# Side-chain swaps in a minibinder for a VanZ family protein

The binder covered a largely hydrophobic, helical surface on a VanZ family protein from an Omnitrophica bacterium. Leucine, isoleucine and tyrosine side chains made up much of this surface, with a few polar and charged residues among them.

Target sequence: MPDKSGYIRFLKFWLPVYLYAGLIFIYSAQSSVAFVPEILYGDKLLHFVEYAILGYLIARAAKNSSSLQLRAHFRIFAVSLASLYGLSDEFHQYFVPGREVEILDALADAAGAVFGQMFLRA

The starting design was a 68-residue minibinder that laid two helices against the target.

Starting sequence: MEVLEFAKNQFILRMRRMTRRRIRRIAEEGLSQQQQQQQEQQLLEEMEIQEPIIELIFRYLYYVLAND

Co-folded model of the target and the binder:
Amino acid sequence: MPDKSGYIRFLKFWLPVYLYAGLIFIYSAQSSVAFVPEILYGDKLLHFVEYAILGYLIARAAKNSSSLQLRAHFRIFAVSLASLYGLSDEFHQYFVPGREVEILDALADAAGAVFGQMFLRA
Amino acid sequence: MEVLEFAKNQFILRMRRMTRRRIRRIAEEGLSQQQQQQQEQQLLEEMEIQEPIIELIFRYLYYVLAND
């Protein structure tokens, strides 16, 4: 049996999620800017936009999943997974020299995910 | 589309800052000038590889999302 439907679904829907999440993880260590006062909300805007895209991609993947439960609950799944990823990314930043864990970054991540998934049609 | 371009540019800027910071750290480690040049050249080569990879990932994202 050729399992091409699962392969195509992965490449079209889930691979974008993993690639994008990987970019966030690899480059999150450089989000600590020494002079936040010039752009007080610049880092928060970046987190919002980044996780809006992530939330959208997860919602898109879940909506087109072979799992009935993911399709039925794709919005909640996307927000939950993106928010948990943002929390894990903040935890990872604890081990990065010169980087401080910020609860406001996690809140921006979650708000972004909620906003981003809203653009995906039911 | 503009949101993806914004995100791509931000990841490229982060990558460049990360490379600059690593080069500065090499200079602070008290290595010989020859060792510093070798490590700096290696980091610059890594940056030249990473930037096209970021571009390729976002080109793939554009392609996949445009065909929805």

All structures and effects on binding were computed from a model's assessment of the interface, and none was measured. Each variant was made from the best design so far and compared with it.

1. Phe11Tyr + Arg17Asp + Tyr60Phe reduced predicted binding. In the starting design, Phe11 on the first helix lay among target Tyr20, Leu23, Ile24 and Tyr27, while Arg17 had no stable partner. Binder Tyr60, on the second helix, hydrogen-bonded to the backbone of target Leu11. The variant could not be placed reliably on the target. Burying a new hydroxyl at position 11 or removing the bonding one at 60 may have been costly, but the swaps were not separated.

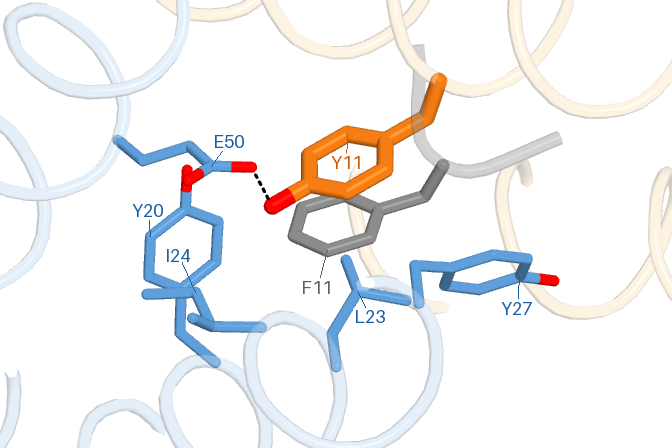
Binder Phe11Tyr, with the old side chain in gray, the new one in orange, and target Tyr20, Leu23, Ile24, Tyr27 and Glu50 in blue. These views use one predicted model apiece and draw its polar contacts as dashes; some don't hold up in repeat predictions, and the text doesn't count them.

2. Phe11Lys was expected to hurt binding. It replaced a ring in hydrophobic surroundings with a flexible, charged chain, and no dependable binding arrangement emerged. The patch around target Leu23 and Ile24 probably offered too little to compensate for taking a charge out of water.

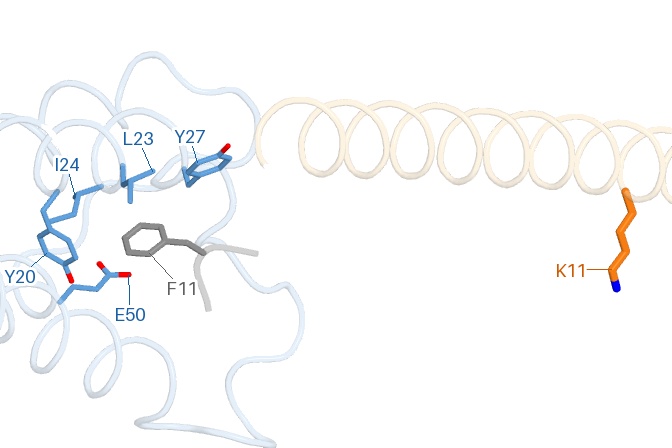
Binder Phe11Lys, overlaid on the earlier design's pose, with target Tyr20, Leu23, Ile24, Tyr27 and Glu50.

3. With Leu4Ala + Arg17Met + Gln50His, predicted binding fell. Binder Leu4, early in the first helix, had rested against target Ile53, and binder Gln50, in the second, had hydrogen-bonded to target Tyr27. The new complex was too uncertain to read. Loss of either contact was a plausible cause, though no single swap could be blamed.

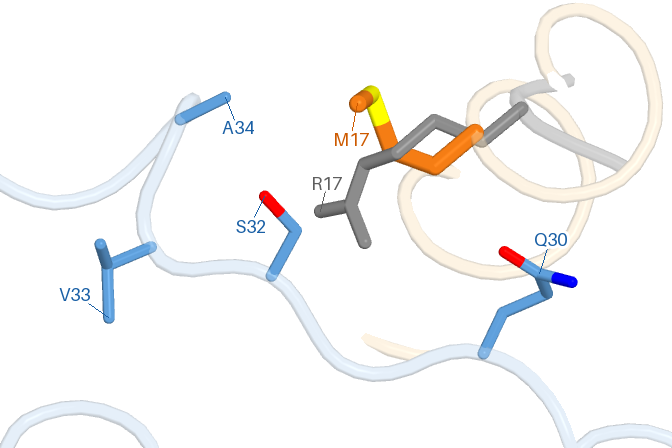
Binder Arg17Met with target Gln30, Ser32, Val33 and Ala34.

4. Met18Arg left predicted binding about the same and was not kept. The methionine, in the first helix, had leaned on target Tyr27 and Gln30, whereas arginine only grazed these residues and Ile26. Close packing at this position therefore seemed to contribute little.

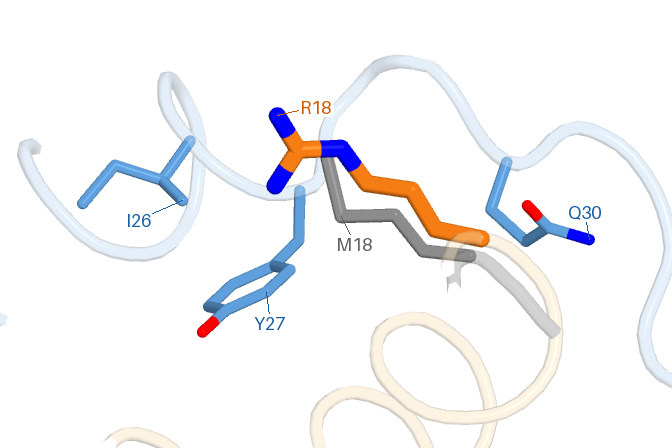
Binder Met18Arg beside target Ile26, Tyr27 and Gln30.

5. Gln10Leu made little difference to predicted binding and was set aside. Both side chains reached from the first helix to target Leu46. Leucine was the closer chemical match, but binder Phe6 lost its own contact with that residue, which may have cancelled any gain.

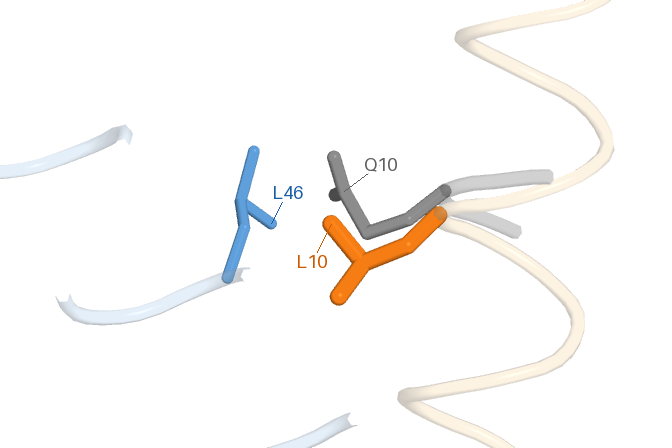
Binder Gln10Leu beside target Leu46.

6. Predicted binding was reduced by Leu4Ala + Phe11Tyr + Arg21Lys. All lay in the first helix, where Arg21 had only brushed target Gln30, and the variant had no reliable placement. The shortened side chain near target Ile53 and the added hydroxyl at binder position 11 were the likelier causes. Each had appeared in an earlier unfavorable variant, but neither on its own.

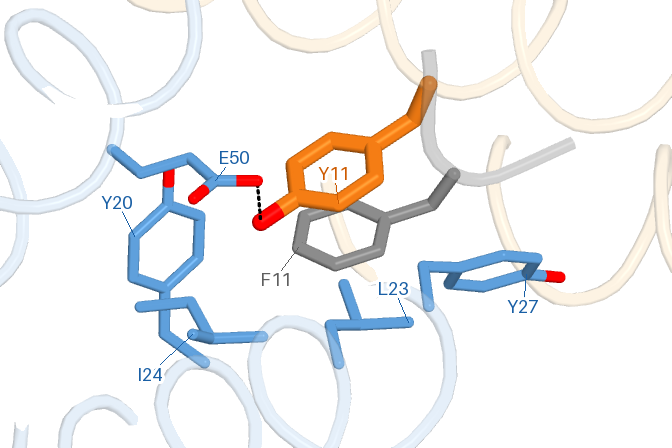
Binder Phe11Tyr among target Tyr20, Leu23, Ile24, Tyr27 and Glu50.

7. Glu28Leu was expected neither to help nor to hurt, and was dropped. This position, far along the first helix, made no lasting target contact with either side chain, so the added hydrophobic surface apparently had nothing to cover.

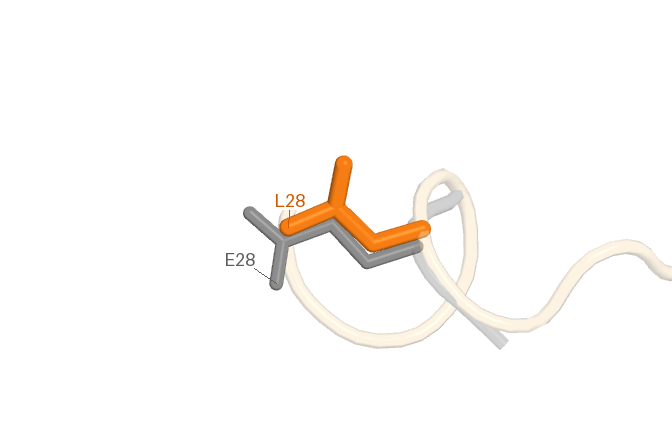
Binder Glu28Leu, with the old binder overlaid on the new pose and no target residue close enough to draw.

8. Phe11His lowered predicted binding. Histidine kept a flat ring where phenylalanine had met target Tyr20, Leu23, Ile24 and Tyr27, yet the binder's position became uncertain. Together with the lysine result, this suggested that the site needed hydrophobic bulk, which a smaller, more polar ring could not supply.

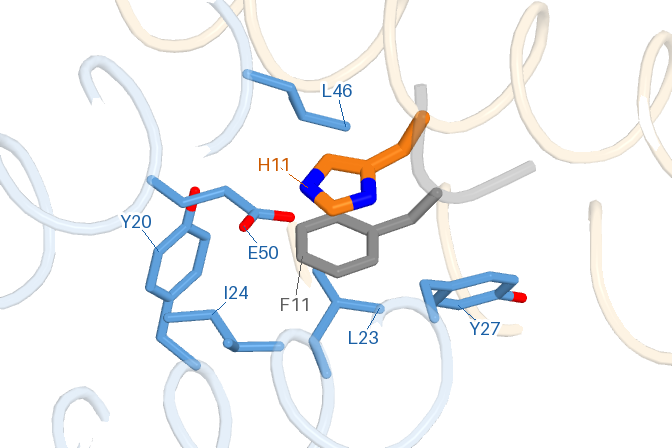
Binder Phe11His with target Tyr20, Leu23, Ile24, Tyr27, Leu46 and Glu50.

9. Ile54His + Phe58Tyr + Leu61Trp was expected to hurt binding. Along the second helix, Ile54 had touched target Tyr27, Phe58 had covered target Tyr20 and Leu23, and Leu61 had met target Pro16. No trustworthy complex was obtained afterward. Added polarity or bulk may have disrupted this nonpolar face, but the individual effects were unresolved.

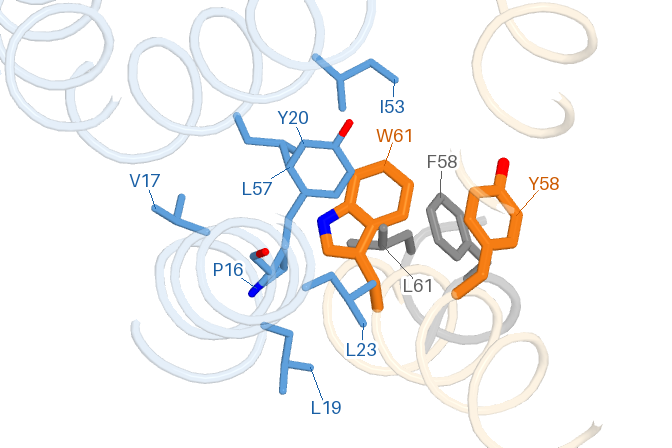
Binder Leu61Trp and Phe58Tyr, overlaid on the earlier design's pose, with target residues including Pro16, Leu19, Tyr20 and Leu23.

10. After Leu61Met, predicted binding was essentially unchanged. Methionine preserved the contact with target Pro16 and also reached Tyr20. The position evidently tolerated another nonpolar chain of similar size, but the extra contact brought no clear benefit. The starting design remained the best design so far.

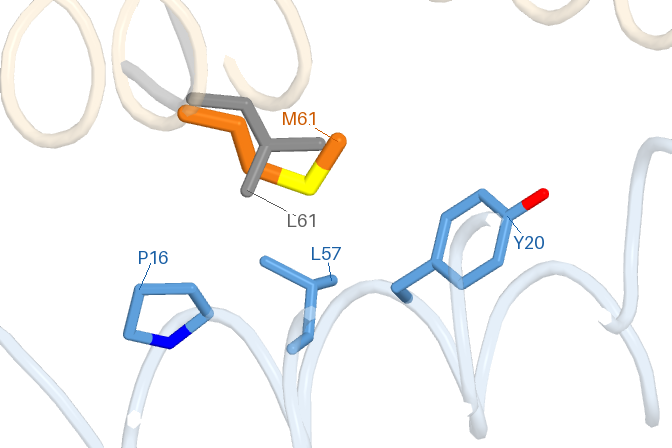
Binder Leu61Met with target Pro16, Tyr20 and Leu57.

11. Ala7Met + Arg16Lys + Pro52Arg improved predicted binding, and all three swaps were carried forward. Ala7, in the first helix, had scarcely reached target Tyr20 and Ile53, while methionine extended across target Leu46, Val49, Glu50 and Ile53. Binder positions 16 and 52 had no stable target contacts before or after. Filling space at position 7 was the simplest explanation, although removing a proline from the second helix might also have contributed.

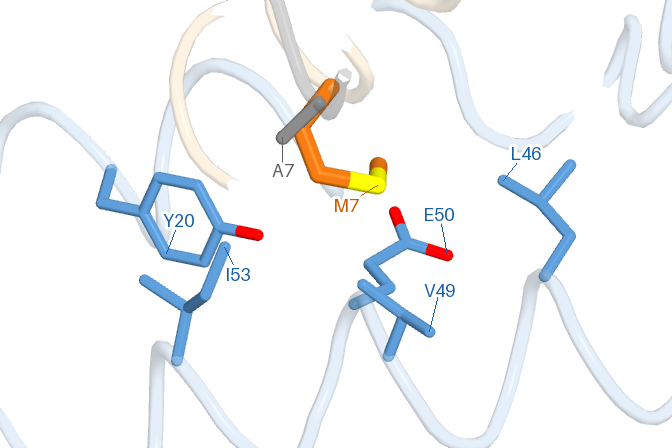
Binder Ala7Met with target Tyr20, Leu46, Val49, Glu50 and Ile53.

12. Arg21Tyr had no clear effect on predicted binding and was not adopted. Arginine had skimmed target Ala29 and Gln30 at the edge of the site, and tyrosine found no consistent partner. Elsewhere, binder Val64 gained a contact with target Pro16, without evident benefit.

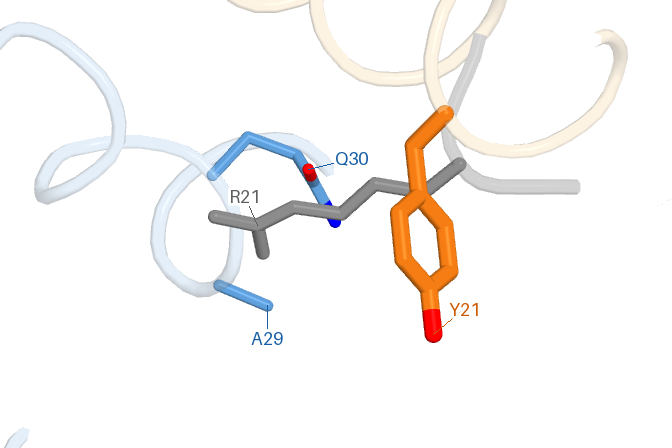
Binder Arg21Tyr with target Ala29 and Gln30.

13. Met1Ser + Arg21Tyr + Leu61Ile greatly improved predicted binding and gave the new best design so far. Binder positions 1, at the chain's start, and 21 ended up without stable target contacts. Ile61 kept leucine's contact with target Pro16 and added Tyr20, while binder Val64 also met target Pro16. Branched isoleucine may have fitted this surface especially well, but it was not tested alone. The same added contacts had appeared without benefit in variants 10 and 12, so they did not by themselves explain the large gain.

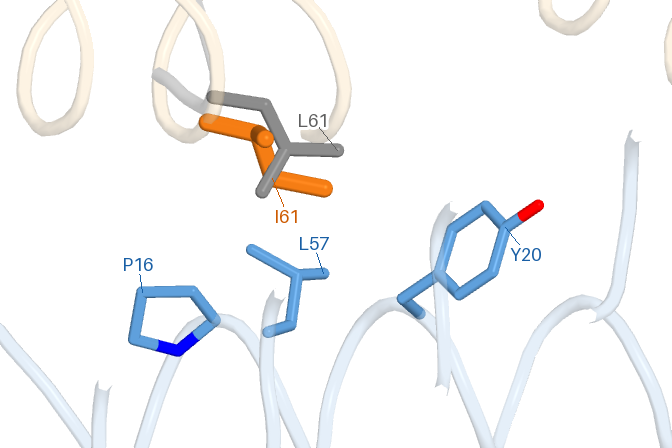
Binder Leu61Ile with target Pro16, Tyr20 and Leu57.

14. Tyr62Glu was expected to help binding and was retained. Neither residue at this second-helix position engaged the target consistently, so the contacts offered no explanation. A charged side chain may have suited an outward-facing site better than an aromatic one.

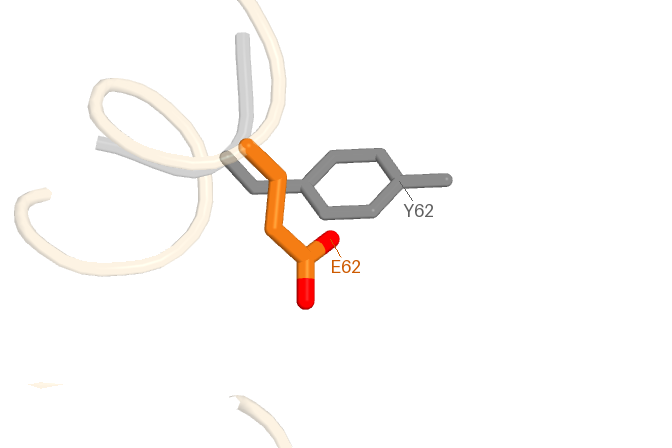
Binder Tyr62Glu, with no target residue near enough to show.

15. Predicted binding held steady with Lys8Arg, so lysine stayed. The swap preserved a positive charge at a first-helix position where neither side chain had a regular target partner.

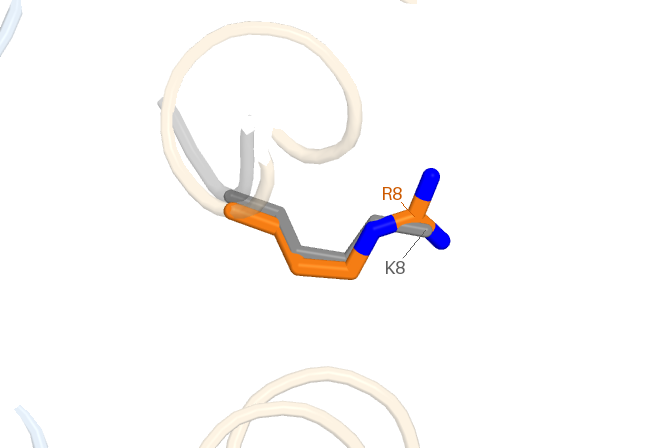
Binder Lys8Arg, with no target residue within drawing range.

16. Met7Ala reduced predicted binding, and methionine was kept. Returning to alanine exchanged close contact with target Leu46, Val49, Glu50 and Ile53 for a faint touch on Tyr20 and Ile53. This reversal isolated binder position 7 and supported the inference that its longer nonpolar chain had contributed to the gain in variant 11.

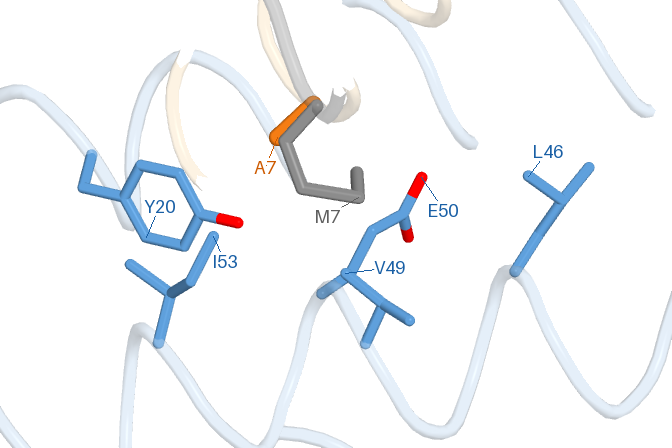
Binder Met7Ala with target Tyr20, Leu46, Val49, Glu50 and Ile53.

17. Phe11Met + Arg14Gln + Met18Val was expected to hurt binding and was discarded. In the first helix, Met11 still met target Tyr20, Leu23 and Tyr27 but lacked phenylalanine's reach to Ile24 and Glu50. Binder Gln14 stayed against target Tyr27 but lost arginine's salt bridge to target Glu50, and position 18 shifted from target Tyr27 to Gln30 and Ala34. Binder Met7 also lost target Leu46, binder Met15 lost target Tyr27, and binder Gln50 moved its hydrogen bond from target Tyr27 to Gln30. The missing ring and charge pair were plausible causes, though their shares could not be separated.

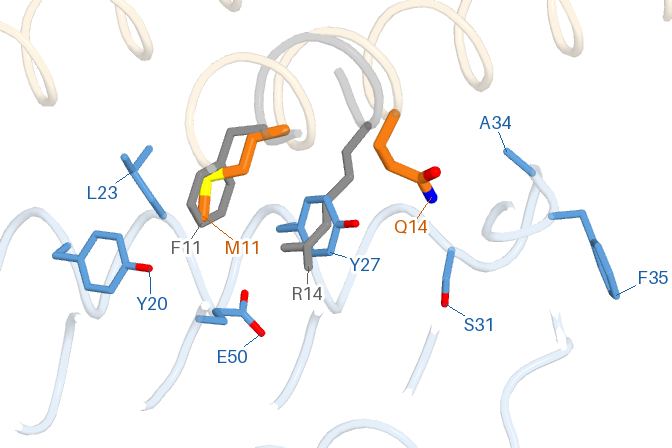
Binder Phe11Met and Arg14Gln with target residues including Tyr20, Leu23, Tyr27 and Glu50.

18. Predicted binding improved with Glu2Pro, which was carried forward. Position 2 had no persistent target contact in either form, leaving the gain unexplained by the interface. Proline is often well accommodated at the start of a helix and may have steadied this end of the binder.

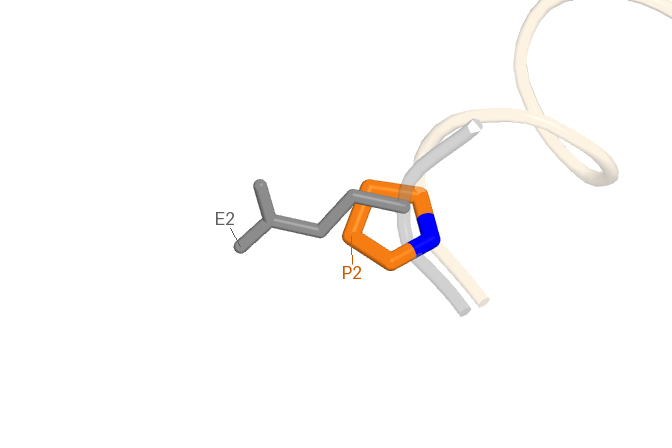
Binder Glu2Pro, with no target residue close enough to appear.

19. Phe6Trp left predicted binding roughly unchanged, and phenylalanine remained. Both rings lay against target Leu46 and Val49 from the first helix. The larger ring apparently had room but found no new partner.

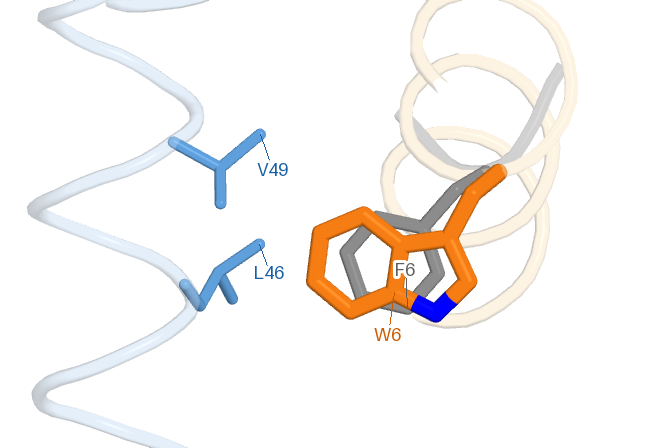
Binder Phe6Trp beside target Leu46 and Val49.

The best design overall was variant 18, whose predicted binding was greatly improved over the start and whose interface was modelled with confidence. It carried Met1Ser + Glu2Pro + Ala7Met + Arg16Lys + Arg21Tyr + Pro52Arg + Leu61Ile + Tyr62Glu.

Final sequence: SPVLEFMKNQFILRMKRMTRYRIRRIAEEGLSQQQQQQQEQQLLEEMEIQERIIELIFRYIEYVLAND

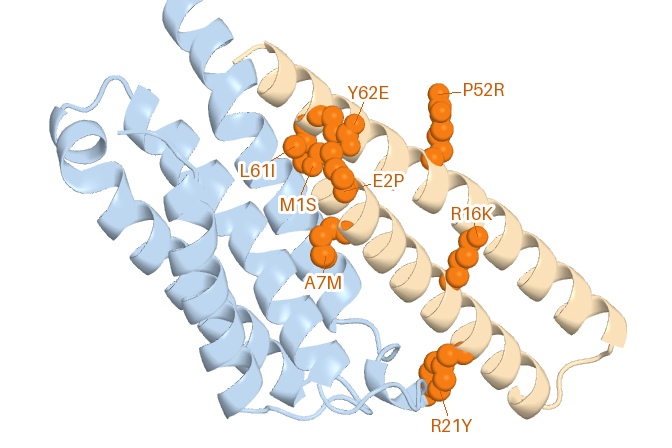
The whole final complex, with the target in pale blue, the binder in pale orange and side chains that differ from the start as orange spheres.

For this target, the predictions favored a continuous hydrophobic face across both binder helices. The firmest evidence was for phenylalanine at position 11, against target Tyr20, Leu23, Ile24 and Tyr27, and for a long nonpolar chain such as methionine at position 7, against target Leu46, Val49 and Ile53. Binder Ile54, Ile57, Phe58 and Ile61 continued that face from target Tyr27 to Pro16, although support for isoleucine at 61 came only from a combined variant.

The favored design also kept polar partners around this core. Binder Arg14, Arg17 and Asp68 formed salt bridges with target Glu50, Glu38 and Arg60, respectively. Binder Gln50 hydrogen-bonded to target Tyr27, and binder Tyr60 to the backbone of target Leu11. None of these pairings was tested alone. Away from the interface, the predictions favored proline at binder position 2 and glutamate at 62.

The predictions disfavored charged or polar replacements at position 11, alanine at 7, and combinations that stripped polar pairings or added polarity and bulk to the second helix's nonpolar face. A larger ring at position 6 or a more hydrophobic chain at 10 or 28 offered no expected gain.